# Fitting a minibinder to a SnoaL-like domain

A tryptophan near the end of the chain is the bulkiest landmark of this site, on a SnoaL-like domain-containing protein from leotiomyceta. The site also includes an acidic helix tip, hydrophobic strands and a glycine-rich loop.

Target: MGSAHPPKEDSIVAFEQVLPELKKTLVHLRHDYNKHEPEYFAAVENLSDHDLVGFSADNFESVRAATSAYGIHLFGKLRIPAMSDPSGPAYVHFRIFIGGGDEPPKLHCIHTEERDDPSGGKTYKAIFTKDDELEWFDT

Starting 68-residue minibinder: NPGIFTLTEEQGARMSIERLRRMLGLIDEAMSNGDLSEEERRNYEQAKKKLQEAIAEKEAEEAKKAKQ

This is the structural model for those sequences.
Amino acid sequence: MGSAHPPKEDSIVAFEQVLPELKKTLVHLRHDYNKHEPEYFAAVENLSDHDLVGFSADNFESVRAATSAYGIHLFGKLRIPAMSDPSGPAYVHFRIFIGGGDEPPKLHCIHTEERDDPSGGKTYKAIFTKDDELEWFDT
Amino acid sequence: NPGIFTLTEEQGARMSIERLRRMLGLIDEAMSNGDLSEEERRNYEQAKKKLQEAIAEKEAEEAKKAKQ
Repeated sequence: MGSAHPPKEDSIVAFEQVLPELKKTLVHLRHDYNKHEPEYFAAVENLSDHDLVGFSADNFESVRAATSAYGIHLFGKLRIPAMSDPSGPAYVHFRIFIGGGDEPPKLHCIHTEERDDPSGGKTYKAIFTKDDELEWFDT
Repeated sequence: NPGIFTLTEEQGARMSIERLRRMLGLIDEAMSNGDLSEEERRNYEQAKKKLQEAIAEKEAEEAKKAKQ
């Protein structure tokens, strides 16, 4: 993957093309996870749907690019404006696929992470902090 | 998986010149923004070459149509 950098015109265009799907998907994802796996979205449990997806291109803070045999992958870091703690969970990580052919850019996923805890057990999150780096993720 | 982007002749033919330019611009953004491993640089340069060839082909086609 390339280095994380501020998005420029072409990354912003791709983001804007998937933005309606990104908002819809994030709302549905929180709803579905809260049924049986509420830990993933615990950090935003008190946000309305409106506040959860109150972001725009101005909140698209960082992007990393990679190529694969099939196209270009963008991994994005997106701030939720309603989350006010600058050191706390406030960020969504998402992935866009831009393939060969004429299909529009596609939202591949919104990242949900399961991680082993040094103290034992596991942690689960979909809302990241400012210091969490964009990594390659498939889900 | 990360790797070398391949653009088939069929895929290039179906893509608009605007889409090709957007993809090239994404690669240029990534290449201009810091340290790349040699493998990453190679992958980007190969992808860029493929996209530039496809763009040149589209421009030549448009030039022919403009003269008809």

Every structure and binding effect here is computed rather than measured. Each variant edits the running best, initially the starting design, and is compared with it.

## 1. L26Y+E40D

Problem: Binder Leu26, in helix 2, rests against target Asp10, Ser11, Ile72 and Leu74. Binder Glu40, in helix 3, touches and hydrogen-bonds to target Met1. What does L26Y+E40D do?

Solution: Predicted affinity falls sharply. The tyrosine trades Ser11 for target Ala14 and Ile98, while the aspartate keeps only the hydrogen bond. The ring may be too bulky, though either edit could be responsible.

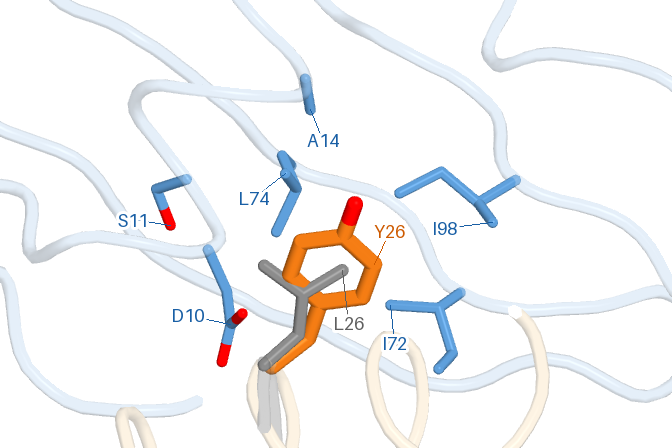
L26Y near target Asp10, Ile72 and Leu74, with the old side chain gray, the new one orange and target residues blue. The close-ups each come from a single predicted structure, whose polar contacts are dashed; some don't hold up in repeat predictions, and the text doesn't count them.

## 2. M15R

Problem: Binder loop residue Met15 lies against target Gly100 and Gly101. How does M15R fare?

Solution: Predicted binding is much weaker. Arginine hydrogen-bonds to Gly100 but leaves Gly101, and binder Thr6 loses its backbone pairing with target Ala69. This suggests a shift in how the binder sits.

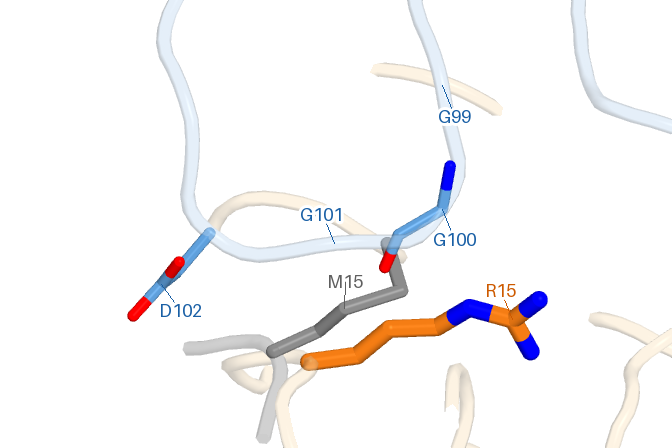
M15R beside target Gly99 through Asp102.

## 3. M15N+R19S

Problem: Binder Met15 touches the target's glycine loop, where Arg19, from binder helix 2, bonds to the Gly99 and Glu103 backbones. What follows from M15N+R19S?

Solution: The pair is expected to reduce affinity. Both new residues hydrogen-bond to target Gly101, but arginine's bonds disappear. Serine is probably too short to span the loop.

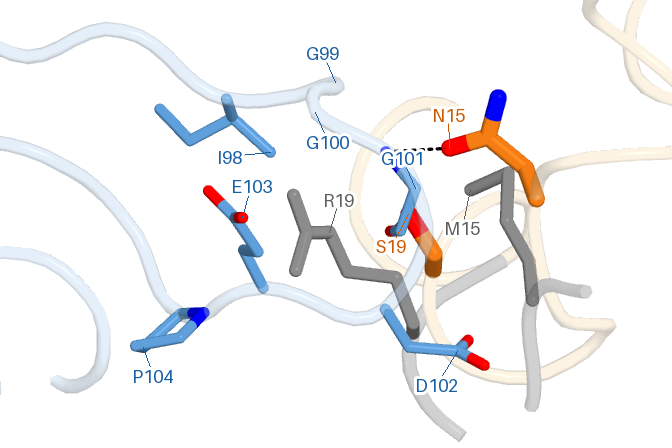
M15N+R19S beside target Ile98 through Pro104.

## 4. E29Y+D35L

Problem: Binder Glu29, in helix 2, hydrogen-bonds to the backbones of target Lys8, Asp10 and Ser11. The backbone of binder loop residue Asp35 bonds to target Ser3. What happens with E29Y+D35L?

Solution: Predicted affinity drops steeply. Leucine preserves the Ser3 bond, while tyrosine exchanges glutamate's network for one bond to target Pro6 and nearby packing. That exchange seems the likelier cause.

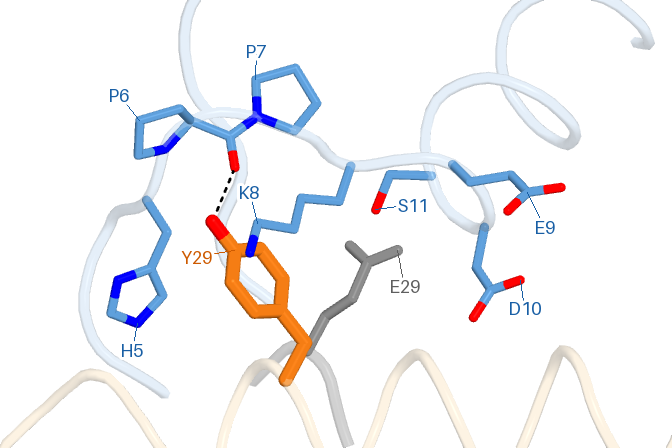
E29Y beside target His5 through Ser11.

## 5. G25R+D35N

Problem: Binder Gly25, in helix 2, grazes target Asp10, and binder Asp35 bonds to target Ser3. What does G25R+D35N change?

Solution: Predicted binding is far weaker. Arginine forms a salt bridge with Asp10, but the Ser3 bond goes and binder Leu26 leaves target Ile72 and Leu74. The new charge pair probably cannot repay the lost hydrophobic packing.

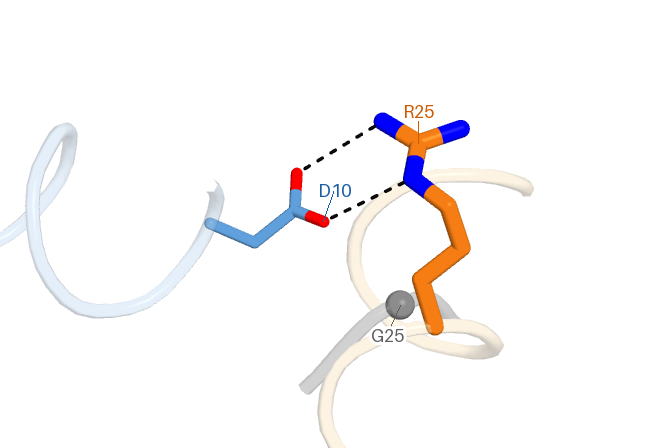
G25R beside target Asp10.

## 6. F5L

Problem: Phe5, in the binder's opening loop, leans on target Tyr70 and Gly71. How does F5L compare?

Solution: Predicted affinity rises, and F5L joins the running best. Leucine retains Gly71, and binder Arg14 gains contact with target Gly101. A smaller hydrophobic group may fit this turn more easily, though the contacts give no clear explanation.

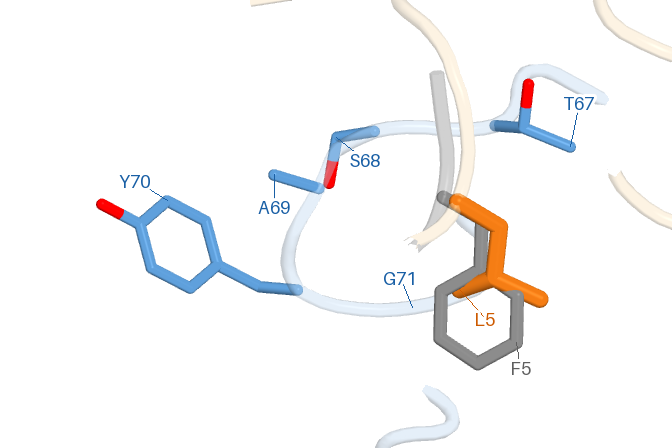
F5L beside target Thr67 through Gly71.

## 7. M15R+L26T

Problem: Binder Met15 meets target Gly100 and Gly101, while binder Leu26 spans target Asp10, Ser11, Ile72 and Leu74. What comes of M15R+L26T?

Solution: This variant is expected to reduce affinity greatly. Arginine only skims the glycines, and threonine loses Ser11 and Ile72. M15R was already costly alone, so threonine's share is uncertain.

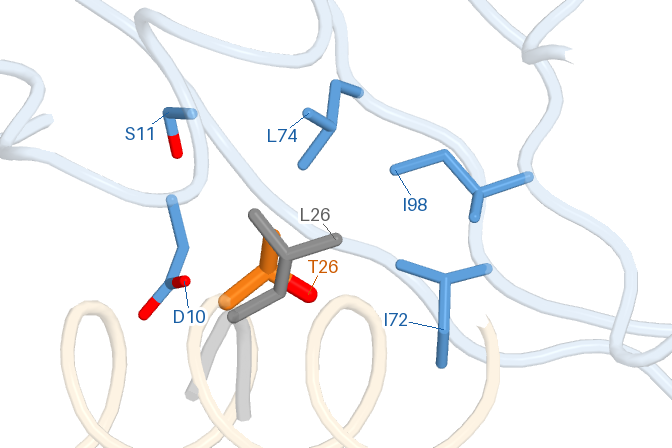
L26T near target Asp10, Ser11, Ile72 and Leu74.

## 8. N33G+L36N

Problem: Binder Asn33, in helix 2, touches target His5, and Leu36 in the following loop has no stable partner. What is the effect of N33G+L36N?

Solution: Predicted binding is stronger, and both edits carry forward. Glycine largely releases His5, while the new asparagine hydrogen-bonds to the backbone and side chain of target Ser3. These bonds may secure the target's tail, and glycine may ease the binder's turn, but neither edit is tested alone.

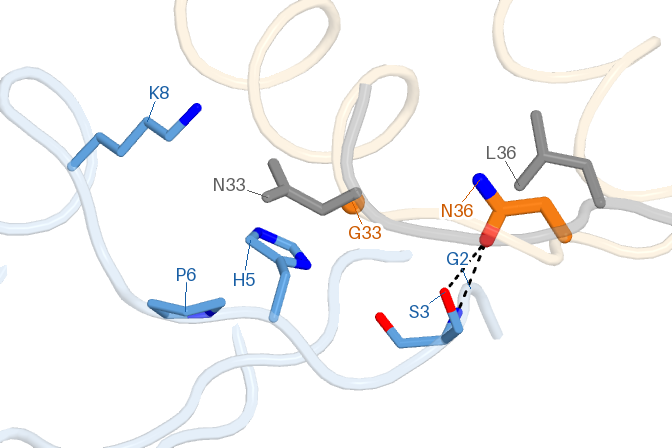
N33G+L36N near target Ser3 and His5.

## 9. G3L+A30Y

Problem: Binder loop residue Gly3 bonds through its backbone to target Thr67. Binder Ala30, in helix 2, brushes target His5 and Ala65. How does G3L+A30Y fare?

Solution: Predicted affinity plunges, and the binder cannot be placed reliably. Either small residue may occupy a space too tight for its replacement.

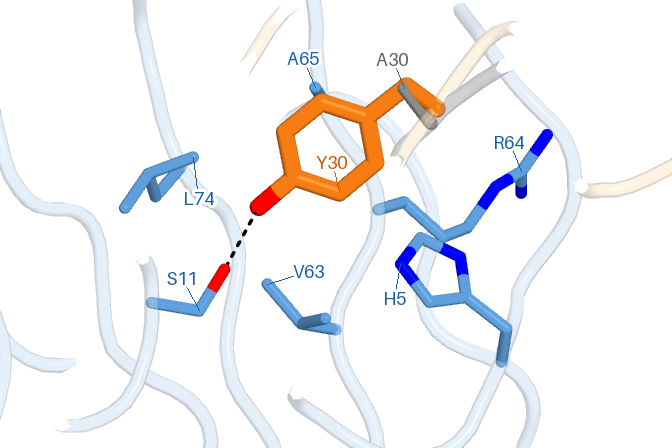
A30Y near target His5, Ala65 and Leu74.

## 10. R14K

Problem: Binder Arg14, in helix 1, has only marginal contact with target Gly101 and Asp102. What does R14K do?

Solution: Predicted affinity is essentially unchanged, so arginine stays. Lysine makes similarly faint contact, suggesting that either positive side chain suits this edge.

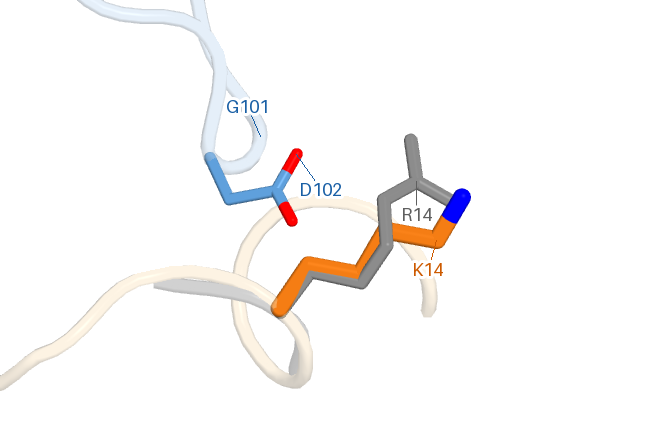
R14K beside target Gly101 and Asp102.

## 11. L5V+E29T

Problem: Binder Leu5 touches target Gly71, and binder Glu29 bonds to target Lys8, Asp10 and Ser11. What happens with L5V+E29T?

Solution: Predicted binding is much weaker, with no trustworthy bound arrangement. Threonine probably lacks the reach and charge for glutamate's bonds, although valine may contribute.

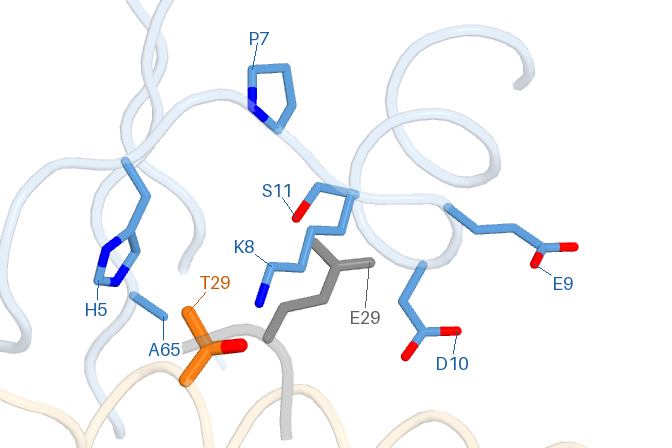
E29T near target Lys8, Asp10 and Ser11.

## 12. A30R

Problem: Binder Ala30 sits just within reach of target His5 and Ala65. How does A30R compare?

Solution: A large fall in predicted affinity follows. Arginine bonds to the Ala65 backbone, but neighboring binder Glu29 loses its contacts with target Asp10. As with tyrosine here, bulk may push the helix out of position.

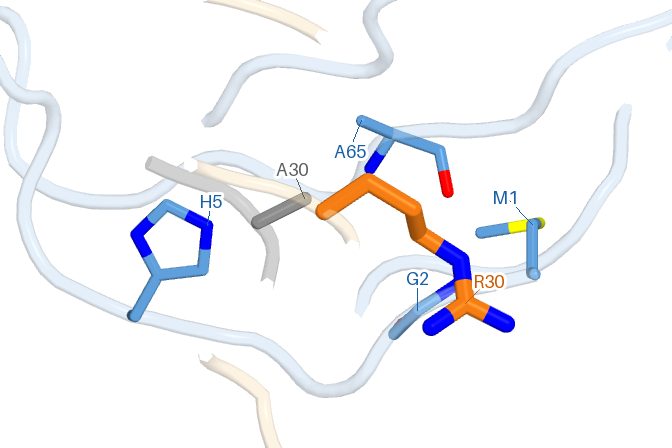
A30R near target His5 and Ala65.

## 13. R22H+A47R

Problem: Binder Arg22, in helix 2, forms salt bridges with target Glu9 and Asp10. Binder Ala47, in helix 3, grazes target Thr67. What does R22H+A47R change?

Solution: Predicted affinity falls. Histidine bonds to the Asp10 backbone but loses both bridges. The new arginine reaches target Ser68, while binder Gly3 loses its bonds to Thr67. Either loss could explain the result.

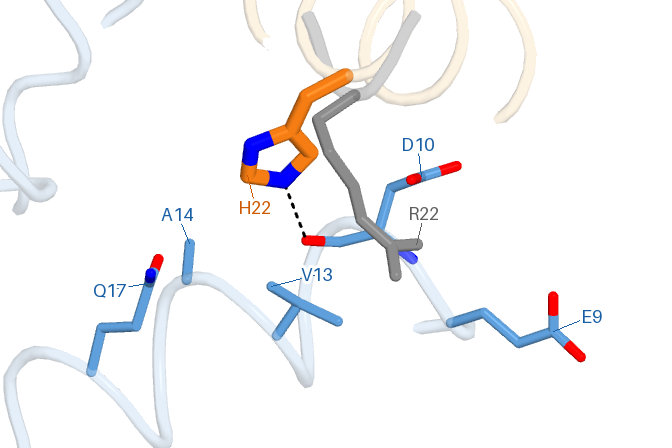
R22H near target Glu9, Asp10 and Val13.

## 14. E29Y

Problem: Binder Glu29 bonds to the target's helix tip at Lys8, Asp10 and Ser11. What does E29Y do alone?

Solution: It is expected to reduce affinity severely, and the binder's placement becomes uncertain. The start of a helix exposes backbone NH groups that suit a carboxylate. Glutamate likely caps them despite the nearby negative Asp10, a role neither tyrosine nor threonine appears to fill.

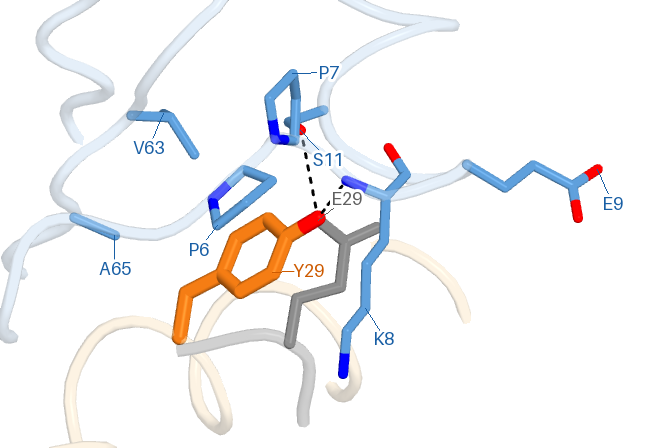
E29Y near target Lys8, Glu9 and Ser11.

## 15. M15Y+R19K

Problem: Binder Met15 rests on target Gly100 and Gly101, and binder Arg19 bonds to target Gly99 and Glu103. What comes of M15Y+R19K?

Solution: The pair is expected to enhance affinity and enters the running best. Tyrosine lies against Gly99 and Gly101 and bonds to the Gly100 and Gly101 backbones. Lysine keeps arginine's partners and adds Gly101, while binder Arg14 and Ser16 gain bonds to target Asp102. Glycines leave their backbone exposed, which may suit a flat ring and a flexible amine, though the edits' separate effects are unknown.

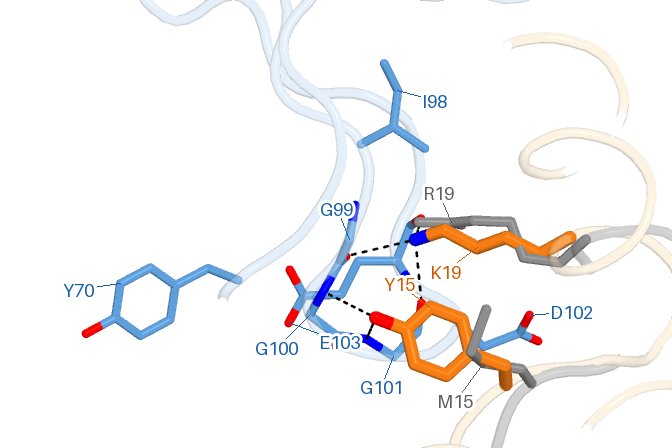
M15Y+R19K beside target Ile98 through Glu103.

## 16. I4P+A56K

Problem: Binder loop residue Ile4 skims target Ser68 and Ala69, while binder Ala56, in helix 3, makes no lasting contact. How does I4P+A56K fare?

Solution: Predicted binding stays about level, and neither edit is kept. Proline only brushes the target and lysine finds no partner, so both side chains seem peripheral.

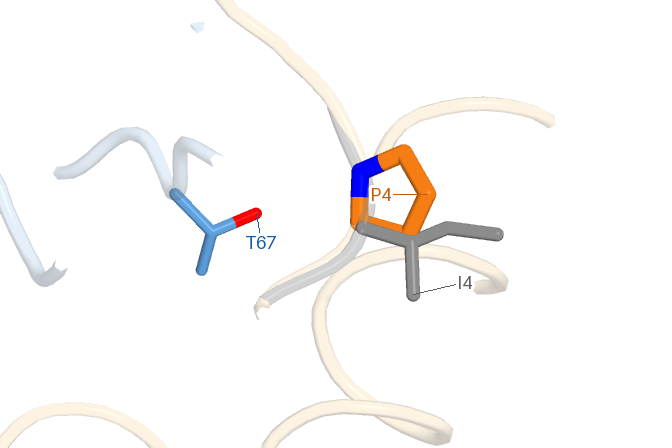
I4P beside target Thr67.

## What this target wants

The best design overall carries F5L+M15Y+R19K+N33G+L36N. Its predicted binding is far stronger than the starting design's, and its interface is modelled with confidence.

Final sequence: NPGILTLTEEQGARYSIEKLRRMLGLIDEAMSGGDNSEEERRNYEQAKKKLQEAIAEKEAEEAKKAKQ

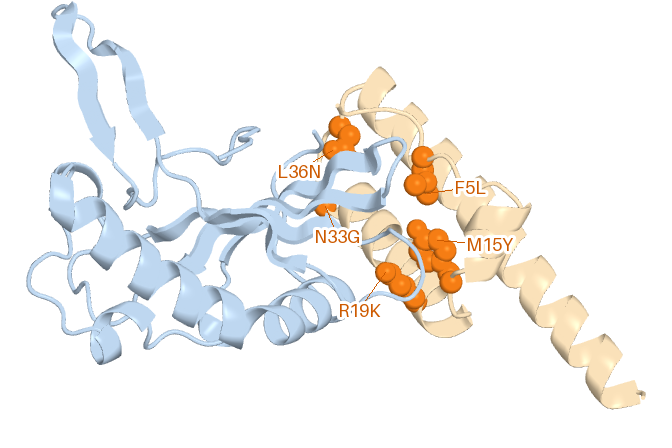
The final complex, with the target pale blue, the binder pale orange and side chains that differ from the start as orange spheres.

The predictions favor an interface built around binder helix 2. Its Glu29 caps the target helix, its Arg22 pairs with target Glu9 and Asp10, and its aliphatic Met23, Leu26 and Ile27 cover the hydrophobic patch around target Ile72.

Around that core, they favor hydrogen bonds to exposed target backbone. Binder Tyr15 and Lys19 together engage the glycine loop, and binder Asn36, introduced with Gly33, joins Glu40 and Tyr44 in holding the target's N-terminal tail. In the binder's opening loop, Gly3 and Thr6 supply backbone pairing, leucine is preferred to phenylalanine at position 5, and Pro2 meets the target's landmark Trp136.

The predictions argue against replacing binder Glu29, adding bulk at position 30 or placing arginine at 15. Paired edits also suggest caution in changing binder Gly3, Arg22, Gly25 or Leu26, or putting serine at 19. A new contact seems to offer little here when it displaces those already in place.